User: The target is glutaredoxin from Pseudoteredinibacter: MSRMTKANILTLYQQSLCPYCIKTRKAIKRLDLKITMKDVGFSGKVRQELIKGGGKSQVPCLRIEGKNQATQWLYESADIIRYLESLKSASA
The starting antibody Fv, numbered sequentially along each chain: VH: DVQLQESGPSLVKPSQTLSLTCSVTGDSISRGIWSWIRKFPGNRLEYMGYVYLSGYTSYNPSLKSRISITRDTSKNQYYLDLNSVTTEDTATYYCANGPQLYWGQGTLVTVSA VL: DIVLTQSPATLSVTPGNSVSLSCRASQSVDDFFHWYQQKSHESPRLLIKYASESMSGIPSRFRGRGRGTRFRLSINSVETEDFGMYFCQQTASPLVTFGGGTKLEIK

Backbone model:
């Protein structure tokens, strides 16, 4: 395994009644992960953050911030869940 | 600012369909979540359901066989149809955008013979 | 269904005194929990979102706390404009539910 040099900071952009957001939050709880949540439905500022960073207003979207890496904006609940599951199996 | 206004009959007979319109200004109903909520005599609130994105709906299971929420994006309106009403459906009906930041003024609908 | 139980049903208070309203959830809703105020002849008004985040324009005397299954709304130094109904709401599940309400009235 190559050298690990990062501690990723995870932020989930979501809306509480969005069906795919509900599915993603259930997966986060099942995996016992602590992830910062931002609600695009209550704040135009949060919605603009998502659009500027990720390029579209779609939720859910996971913002992944790592050391010495470009911030990644991951869309699609299935892809987000797969990423989060990979974190649990890849612990050093 | 987003404004919502309910319109429709104030009196409906049992077994008929209750039909309400929510007219929205200040935002497009093609975005976000658009809900119907009712308040019974005695101050109990019930979330009835919502329409999302291009037509996804989610309904309260207790109403699922009787409720329909639809929308007309060209008129920026969305609608409630509640079939086979009884006197127990007497309530003040509100439209609201989810996450329920903006609410209509509410309209009292009485179900009576 | 996630049942929200509000207590007390009625709170009588003299203006200037402080009160605390309770809401309990039958299962965890994390912080997907909100407080509404409804005055006579008005629509509900969102006061506090996500258990503790005050909406713009809400007086600082309103404070929400809690996570999981136990939530409180505190009103420091109640003013006459604060009388009315207070409802809790959860949005943690696809079926949104409300508490039965607490009536805040003048003593």
């Amino acid at each position: 395994m190559s050298r690990m040099t990062k501690a990723n900071i995870l932020t989930l952009y979501q809306q509480s009644l969005c069906p795919y957001c509900i599915k993603t939050r259930k997966a986060i709880k099942r995996l016992d992960l602590k992830i910062t949540m931002k609600d695009v439905g209550f704040s135009g500022k949060v919605r603009q953050e998502l659009i500027k960073g990720g390029g579209k207003s779609q939720v859910p979207c996971l913002r992944i911030e790592g050391k010495n890496q470009a911030t990644q904006w991951l869309y699609e609940s299935a892809d987000i869940i797969r990423y989060l599951e990979s974190l649990k199996s890849a612990s050093a | 600012d987003v404004q919502l206004q309910e319109s429709g009959p104030s009196l409906v007979k049992p077994s008929q369909t209750l039909s309400l319109t929510c007219s929205v200004t200040g935002d497009s109903i093609s975005r976000g979540i658009w809900s119907w909520i009712r308040k019974f005599p005695g101050n109990r609130l019930e979330y009835m359901g919502y329409v999302y994105l291009s037509g996804y709906t989610s309904y309260n299971p207790s109403l699922k066989s009787r409720i329909s929420i639809t929308r007309d994006t060209s008129k920026n309106q969305y609608y409630l149809d509640l079939n086979s009403v009884t006197t127990e459906d007497t309530a003040t009906y509100y439209c609201a955008n989810g996450p329920q930041l903006y609410w209509g003024q509410g309209t009292l609908v009485t179900v009576s013979a | 269904d996630i049942v929200l139980t509000q207590s007390p049903a009625t709170l009588s208070v003299t203006p200037g005194n402080s009160v605390s309203l309770s809401c309990r959830a039958s299962q965890s809703v994390d912080d997907f929990f909100h407080w509404y105020q409804q005055k006579s002849h008005e629509s509900p008004r969102l006061l506090i979102k996500y258990a503790s985040e005050s909406m713009s324009g809400i007086p600082s005397r309103f404070r929400g706390r809690g996570r999981g299954t136990r939530f409180r709304l505190s009103i420091n130094s109640v003013e006459t404009e604060d009388f009315g109904m207070y409802f809790c709401q959860q949005t943690a599940s696809p079926l949104v539910t409300f508490g039965g309400g607490t009536k805040l009235e003048i003593k």

Expert: Every structure and outcome here is a computed prediction, not a laboratory measurement.

User: True or false: heavy-chain Ile29 to Val, Ser54 to Arg and Pro99 to Asn together strengthen binding.

Expert: True, predicted binding improves, and this mutant becomes the incumbent. In CDR-H3, Pro99 rests against target Gly41 and Phe42. Asn99 keeps the Phe42 contact and hydrogen-bonds to the Gly41 backbone, which proline cannot do. Positions 29 and 54 make no steady contact before or after, so Asn99 is a plausible cause, though it is not tested alone.

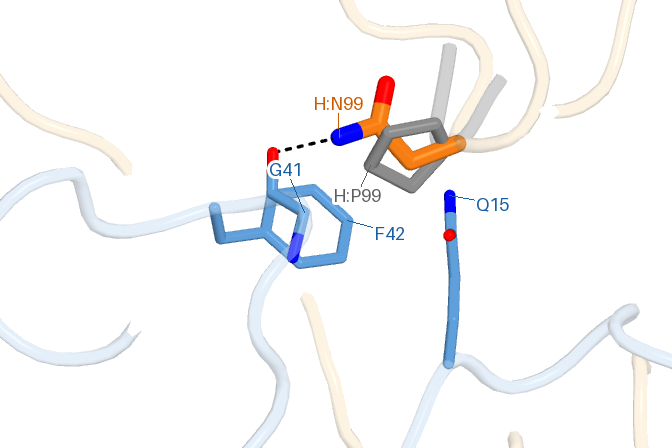
Heavy-chain Pro99 to Asn near target Gln15, Gly41 and Phe42, with the old side chain gray, the new orange and target residues blue. The close-ups each come from a single predicted structure, whose polar contacts are dashed; the description keeps to bonds found in a majority of the models.

User: With light-chain Pro94 to Ala, is binding stronger or weaker?

Expert: Neither; it is predicted to be about equal, so the incumbent stays. The CDR-L3 proline lies against target Ile22, which the smaller alanine only grazes. That contact appears dispensable.

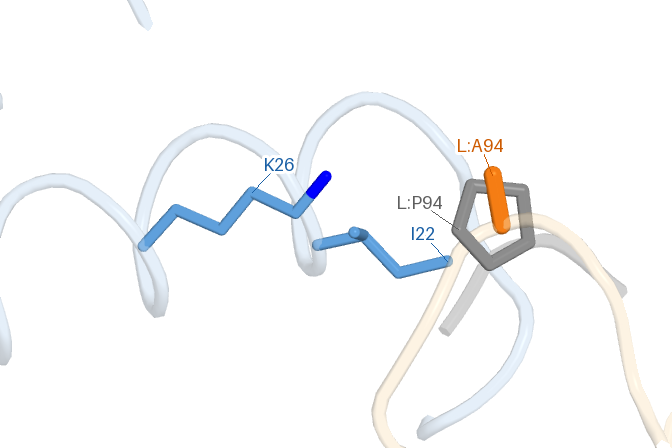
Light-chain Pro94 to Ala near target Ile22 and Lys26.

User: After heavy-chain Arg31 to Asp and Tyr50 to Ser, plus light-chain Asp30 to Ser, does binding go down?

Expert: Yes, predicted binding falls sharply, and the mutant is dropped. Asp31 removes a positive charge near target Arg47 and hydrogen-bonds to target Ser57. However, heavy-chain Tyr50's hydrogen bond to the target Leu17 backbone disappears, as does light-chain Asp30's salt bridge with target Lys29. The short serines probably cannot reach these partners.

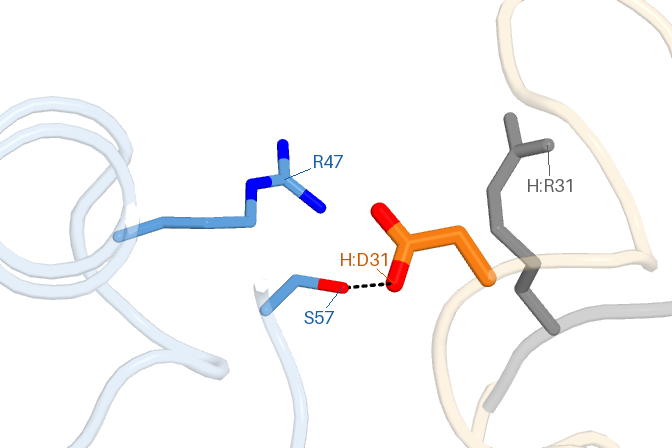
Heavy-chain Arg31 to Asp near target Arg47 and Ser57.

User: True or false: light-chain Tyr50 to Ile strengthens binding.

Expert: False; predicted binding is essentially unchanged, and the incumbent stands. This CDR-L2 tyrosine hydrogen-bonds to target Gln14 and Asp39 and contacts Phe42. Isoleucine keeps only the Phe42 contact. Meanwhile heavy-chain Asn99 gains a hydrogen bond to target Gln15 and light-chain His34 meets Phe42, which may compensate.

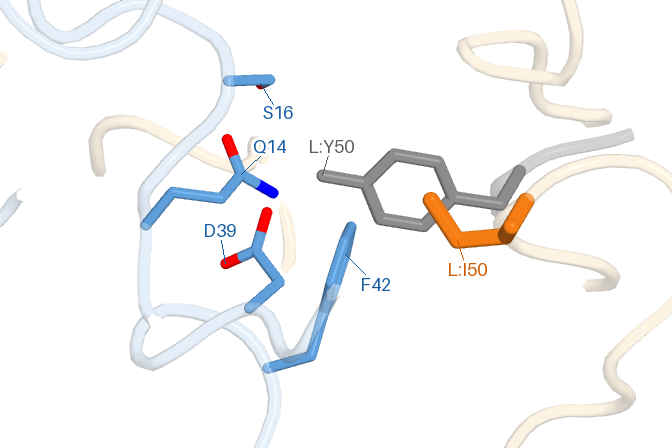
Light-chain Tyr50 to Ile near target Gln14, Ser16, Asp39 and Phe42.

User: Which word fits binding with heavy-chain Ile33 to Phe: stronger or weaker?

Expert: Weaker, by prediction, so it is not kept. Ile33 in CDR-H1 sits against target Leu17, while phenylalanine also reaches Gln15, Cys18 and Pro19. Wider contact need not mean a better fit, and the rigid ring may crowd this loop.

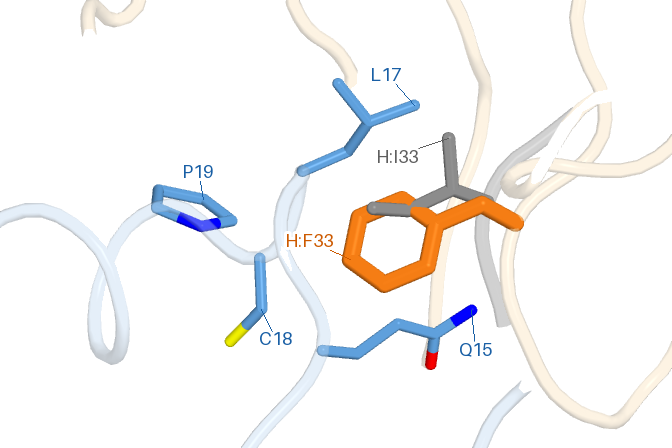
Heavy-chain Ile33 to Phe near target Gln15, Leu17, Cys18 and Pro19.

User: Does binding drop after heavy-chain Tyr50 to Lys and Gly98 to Asn, with light-chain Tyr50 to His?

Expert: Yes, steeply in the prediction, and the incumbent remains. Beforehand, heavy-chain Tyr50 bonds to the target Leu17 backbone, Gly98 skims target Gln15 and Leu17, and light-chain Tyr50 engages target Gln14, Asp39 and Phe42. The mutant has no reliable modelled placement, so its contacts cannot explain the loss.

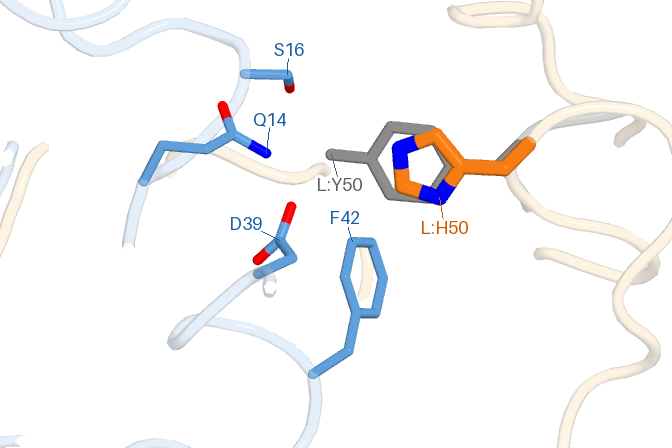
Light-chain Tyr50 to His, overlaid on the earlier pose, near target Gln14, Ser16, Asp39 and Phe42.

User: True or false: heavy-chain Tyr56 to Phe, with light-chain Tyr50 to Asn and Val96 to Tyr, strengthens binding.

Expert: False; predicted binding gets much weaker, and the mutant is discarded. The antibody shifts on the target. Position 56 loses target Pro19, and Asn50 bonds to target Ser16 instead of Gln14 and Asp39. Val96 nestles against target Leu17, but tyrosine only brushes it, and heavy-chain Ile33 and Tyr50 lose their hold on Leu17 too. Tyr96's bulk might force the shift, though no mutation is isolated.

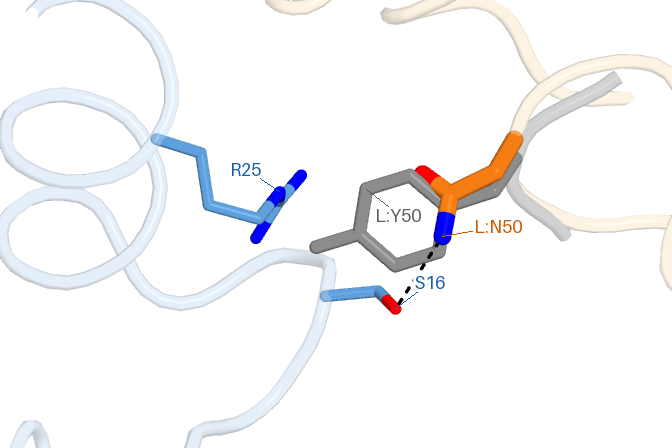
Light-chain Tyr50 to Asn near target Ser16 and Arg25, with the old binder overlaid on the new pose.

User: Is binding stronger or weaker with light-chain Ala92 to Leu?

Expert: Stronger, as modelled, making this the new incumbent. Either residue at this CDR-L3 position only grazes target Arg25. Contact with target Leu17 is gained by heavy-chain Tyr50 and lost by light-chain Thr91. The effect may be indirect, since the contacts offer no clear explanation.

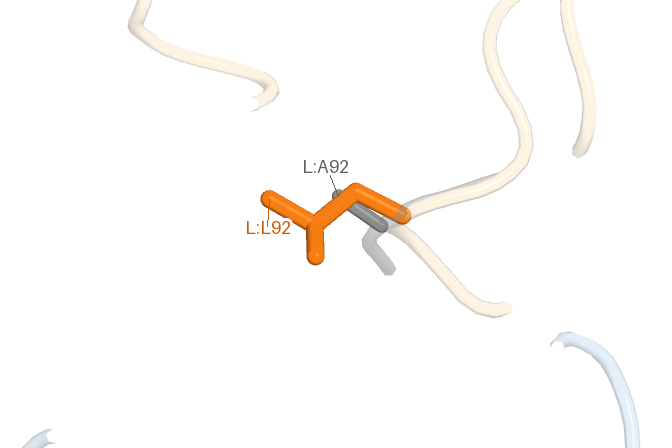
Light-chain Ala92 to Leu, with no target residue close enough to draw.

User: After light-chain Phe32 to Trp, Thr91 to Arg and Ser93 to Phe, does binding decline?

Expert: Yes, the predicted decline is large, so the incumbent holds. Trp32 keeps phenylalanine's contacts with target Ser16 and Arg25 and adds Gln14. Arg91 hydrogen-bonds to target Ser16, which threonine only skims, while position 93 loses its faint touch on target Leu17. These contacts don't explain the drop, though crowding or repulsion between Arg91 and target Arg25 is possible.

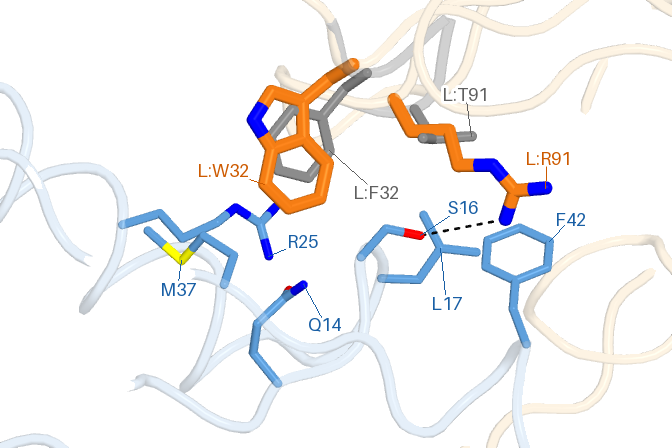
Light-chain Phe32 to Trp and Thr91 to Arg near target Gln14, Ser16, Leu17 and Arg25.

User: True or false: heavy-chain Tyr52 to Glu strengthens binding.

Expert: False; predicted binding is far weaker, and the mutation is rejected. The CDR-H2 tyrosine covers target Cys18 and Pro19, whereas glutamate makes no steady contact. Heavy-chain Tyr50 also stops resting against target Leu17, and Tyr56 leaves target Pro19. A charged side chain seems ill suited to this nonpolar patch, and the ring may support its neighbours.

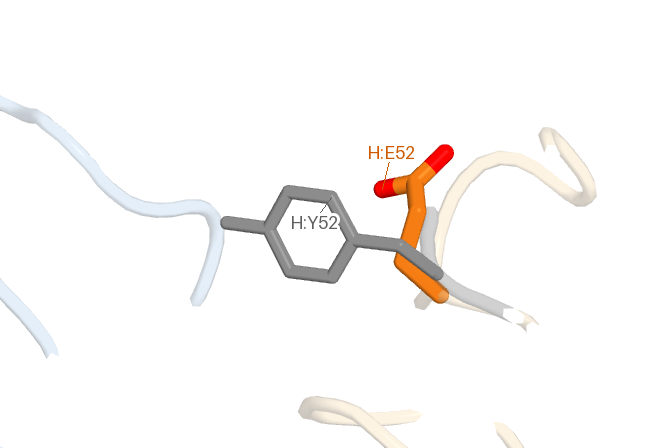
Heavy-chain Tyr52 to Glu, with the old binder overlaid on the new pose and no target residue close enough to draw.

User: Stronger or weaker binding for light-chain Met55 to Phe?

Expert: Stronger in the prediction, and it takes over as the incumbent. Phenylalanine at this CDR-L2 position actually touches target Phe42 less than methionine does. The benefit may come from resettling elsewhere: light-chain His34 meets Phe42, light-chain Thr91 hydrogen-bonds to target Ser16, and heavy-chain Ile33 reaches target Cys18, although light-chain Pro94 leaves target Ile22.

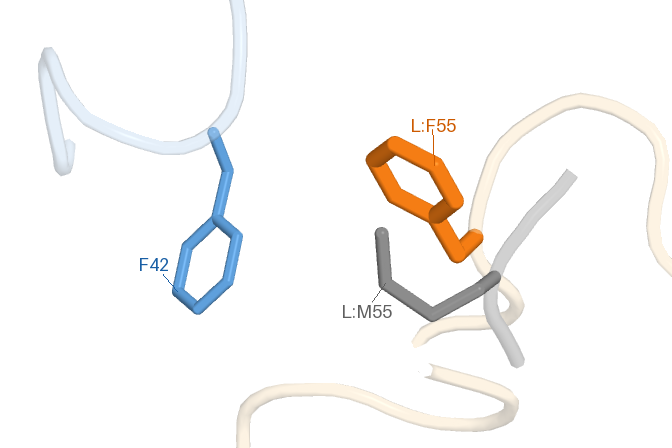
Light-chain Met55 to Phe near target Phe42.

User: Does binding go down after heavy-chain Tyr56 to Trp, plus light-chain Phe32 to Leu and Phe55 to Gln?

Expert: Yes, predicted binding goes down, and the incumbent is retained. Trp56 still meets target Pro19, and Gln55 grazes target Phe42 as phenylalanine does. In CDR-L1, Leu32 keeps target Ser16 but loses Arg25. An aromatic face suits arginine's flat, charged group, so that loss may contribute, but the other mutations could too.

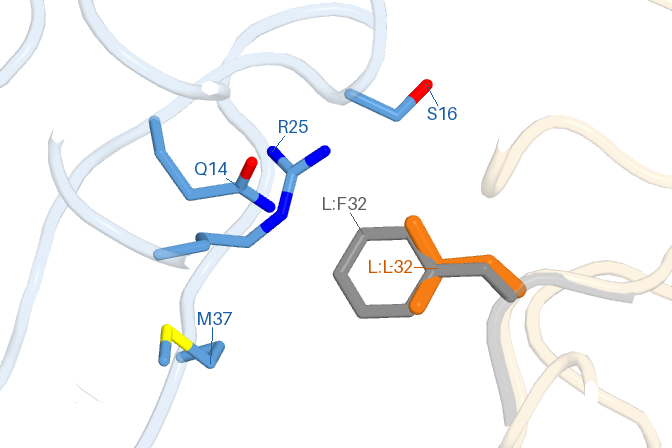
Light-chain Phe32 to Leu near target Gln14, Ser16, Arg25 and Met37.

User: True or false: heavy-chain Gly98 to Val and Asn99 to Asp, with light-chain Thr91 to Ile, strengthen binding.

Expert: False; predicted binding is much weaker, and none is kept. No dependable complex emerges, so explanations are tentative. In the incumbent, Asn99 hydrogen-bonds to target Gln15 and Asp39, and aspartate could repel Asp39. Ile91 lacks the hydroxyl threonine can offer target Ser16, and Val98 adds bulk beside target Gln15 and Leu17.

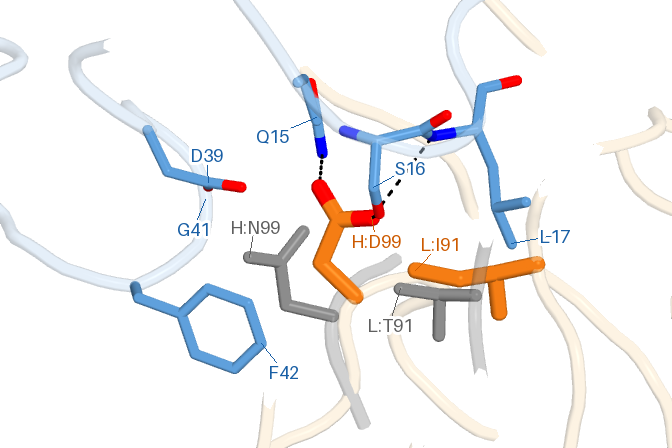
Heavy-chain Asn99 to Asp and light-chain Thr91 to Ile near target Gln15, Ser16, Asp39 and Phe42.

User: Does light-chain Ser93 to Thr make binding stronger or weaker?

Expert: Neither; the prediction is about level, leaving the incumbent in place. Both small hydroxyl side chains merely skim target Leu17. Light-chain Pro94 regains target Ile22, with no evident benefit.

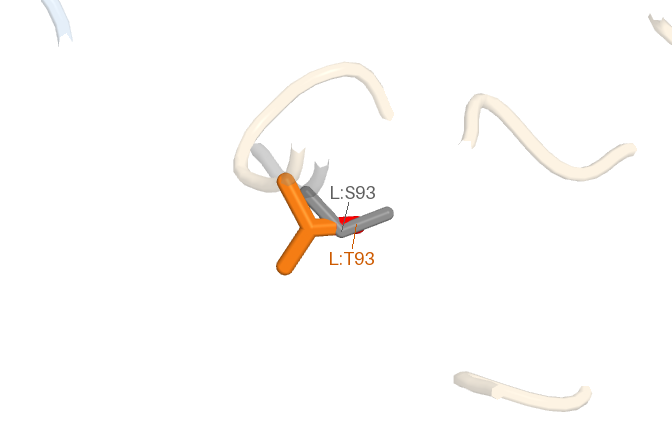
Light-chain Ser93 to Thr, with no target residue close enough to draw.

User: After heavy-chain Tyr52 to Leu, Asn99 to Arg and Leu101 to Tyr, does binding fall?

Expert: Yes, it is predicted to fall a long way, and the mutant is set aside. Its placement is too uncertain to read contacts from. Leu52 removes the ring covering target Cys18 and Pro19, while Arg99 and Tyr101 add bulk near target Gly41 and Phe42, which Asn99 contacts and Leu101 brushes. Any of these could be responsible.

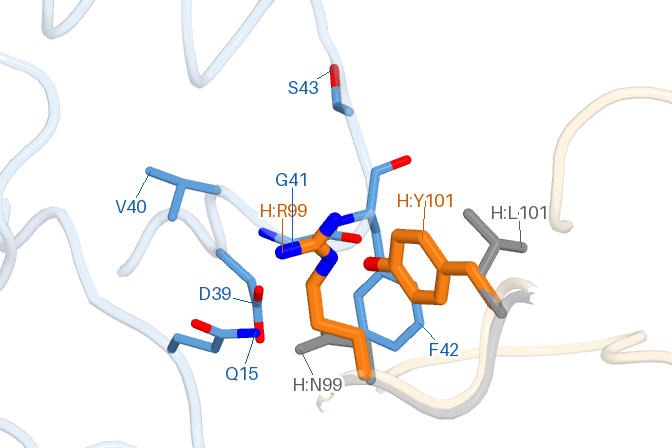
Heavy-chain Asn99 to Arg and Leu101 to Tyr, overlaid on the earlier pose, near target Gln15, Asp39, Gly41 and Phe42.

User: True or false: heavy-chain Ile33 to Leu strengthens binding.

Expert: False; predicted binding barely changes, so Ile33 stays. Leucine keeps target Leu17 and trades Cys18 for Gln15. Given the phenylalanine result, this position seems to prefer a medium-sized aliphatic side chain.

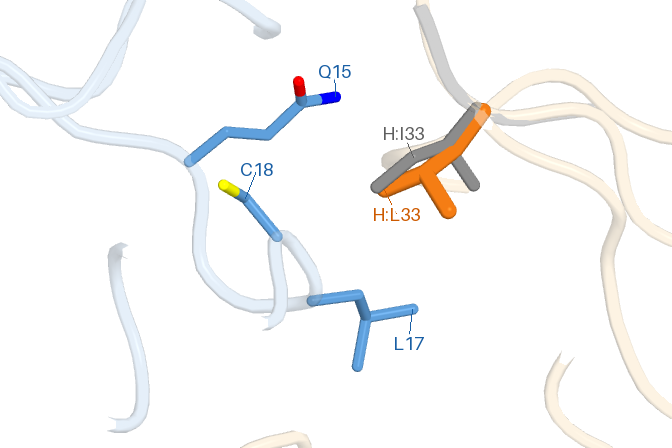
Heavy-chain Ile33 to Leu near target Gln15, Leu17 and Cys18.

User: Which design is best overall, and what does this target want from a binder?

Expert: The best carries heavy-chain Ile29 to Val, Ser54 to Arg and Pro99 to Asn, with light-chain Met55 to Phe and Ala92 to Leu. It is predicted to bind far better than the start, with a confidently modelled interface.

Its sequence: VH: DVQLQESGPSLVKPSQTLSLTCSVTGDSVSRGIWSWIRKFPGNRLEYMGYVYLRGYTSYNPSLKSRISITRDTSKNQYYLDLNSVTTEDTATYYCANGNQLYWGQGTLVTVSA VL: DIVLTQSPATLSVTPGNSVSLSCRASQSVDDFFHWYQQKSHESPRLLIKYASESFSGIPSRFRGRGRGTRFRLSINSVETEDFGMYFCQQTLSPLVTFGGGTKLEIK

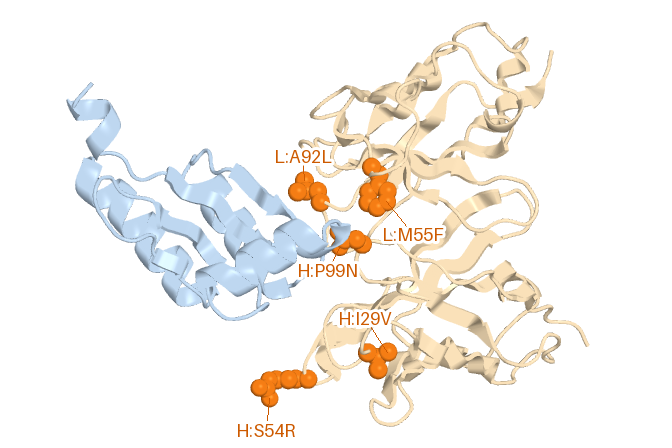
The final complex, with the target pale blue, the binder pale orange and side chains that differ from the start as orange spheres.

The predictions favor close, largely nonpolar cover over target Leu17, Cys18 and Pro19. That means tyrosine at heavy-chain 52 and isoleucine or leucine at heavy-chain 33, supported by heavy-chain Tyr50 and Tyr56 and light-chain Val96.

Around target Phe42, the favored design has light-chain His34, Leu46, Lys49 and Tyr50, where isoleucine also serves, and a small neutral amide, Asn99, from the heavy chain. Light-chain Asp30 pairs with target Lys29, Phe32 lies against target Arg25, and Thr91 bonds to target Ser16, though none is tested alone. Light-chain Phe55 and Leu92 are favored despite little direct contact.

The predictions argue most directly against glutamate at heavy-chain 52 and phenylalanine at heavy-chain 33. Replacing heavy-chain Tyr50, enlarging heavy-chain Gly98, putting a charge at heavy-chain 99 or adding bulk at light-chain 91 or 96 also looks risky, but that evidence comes only from combined mutations.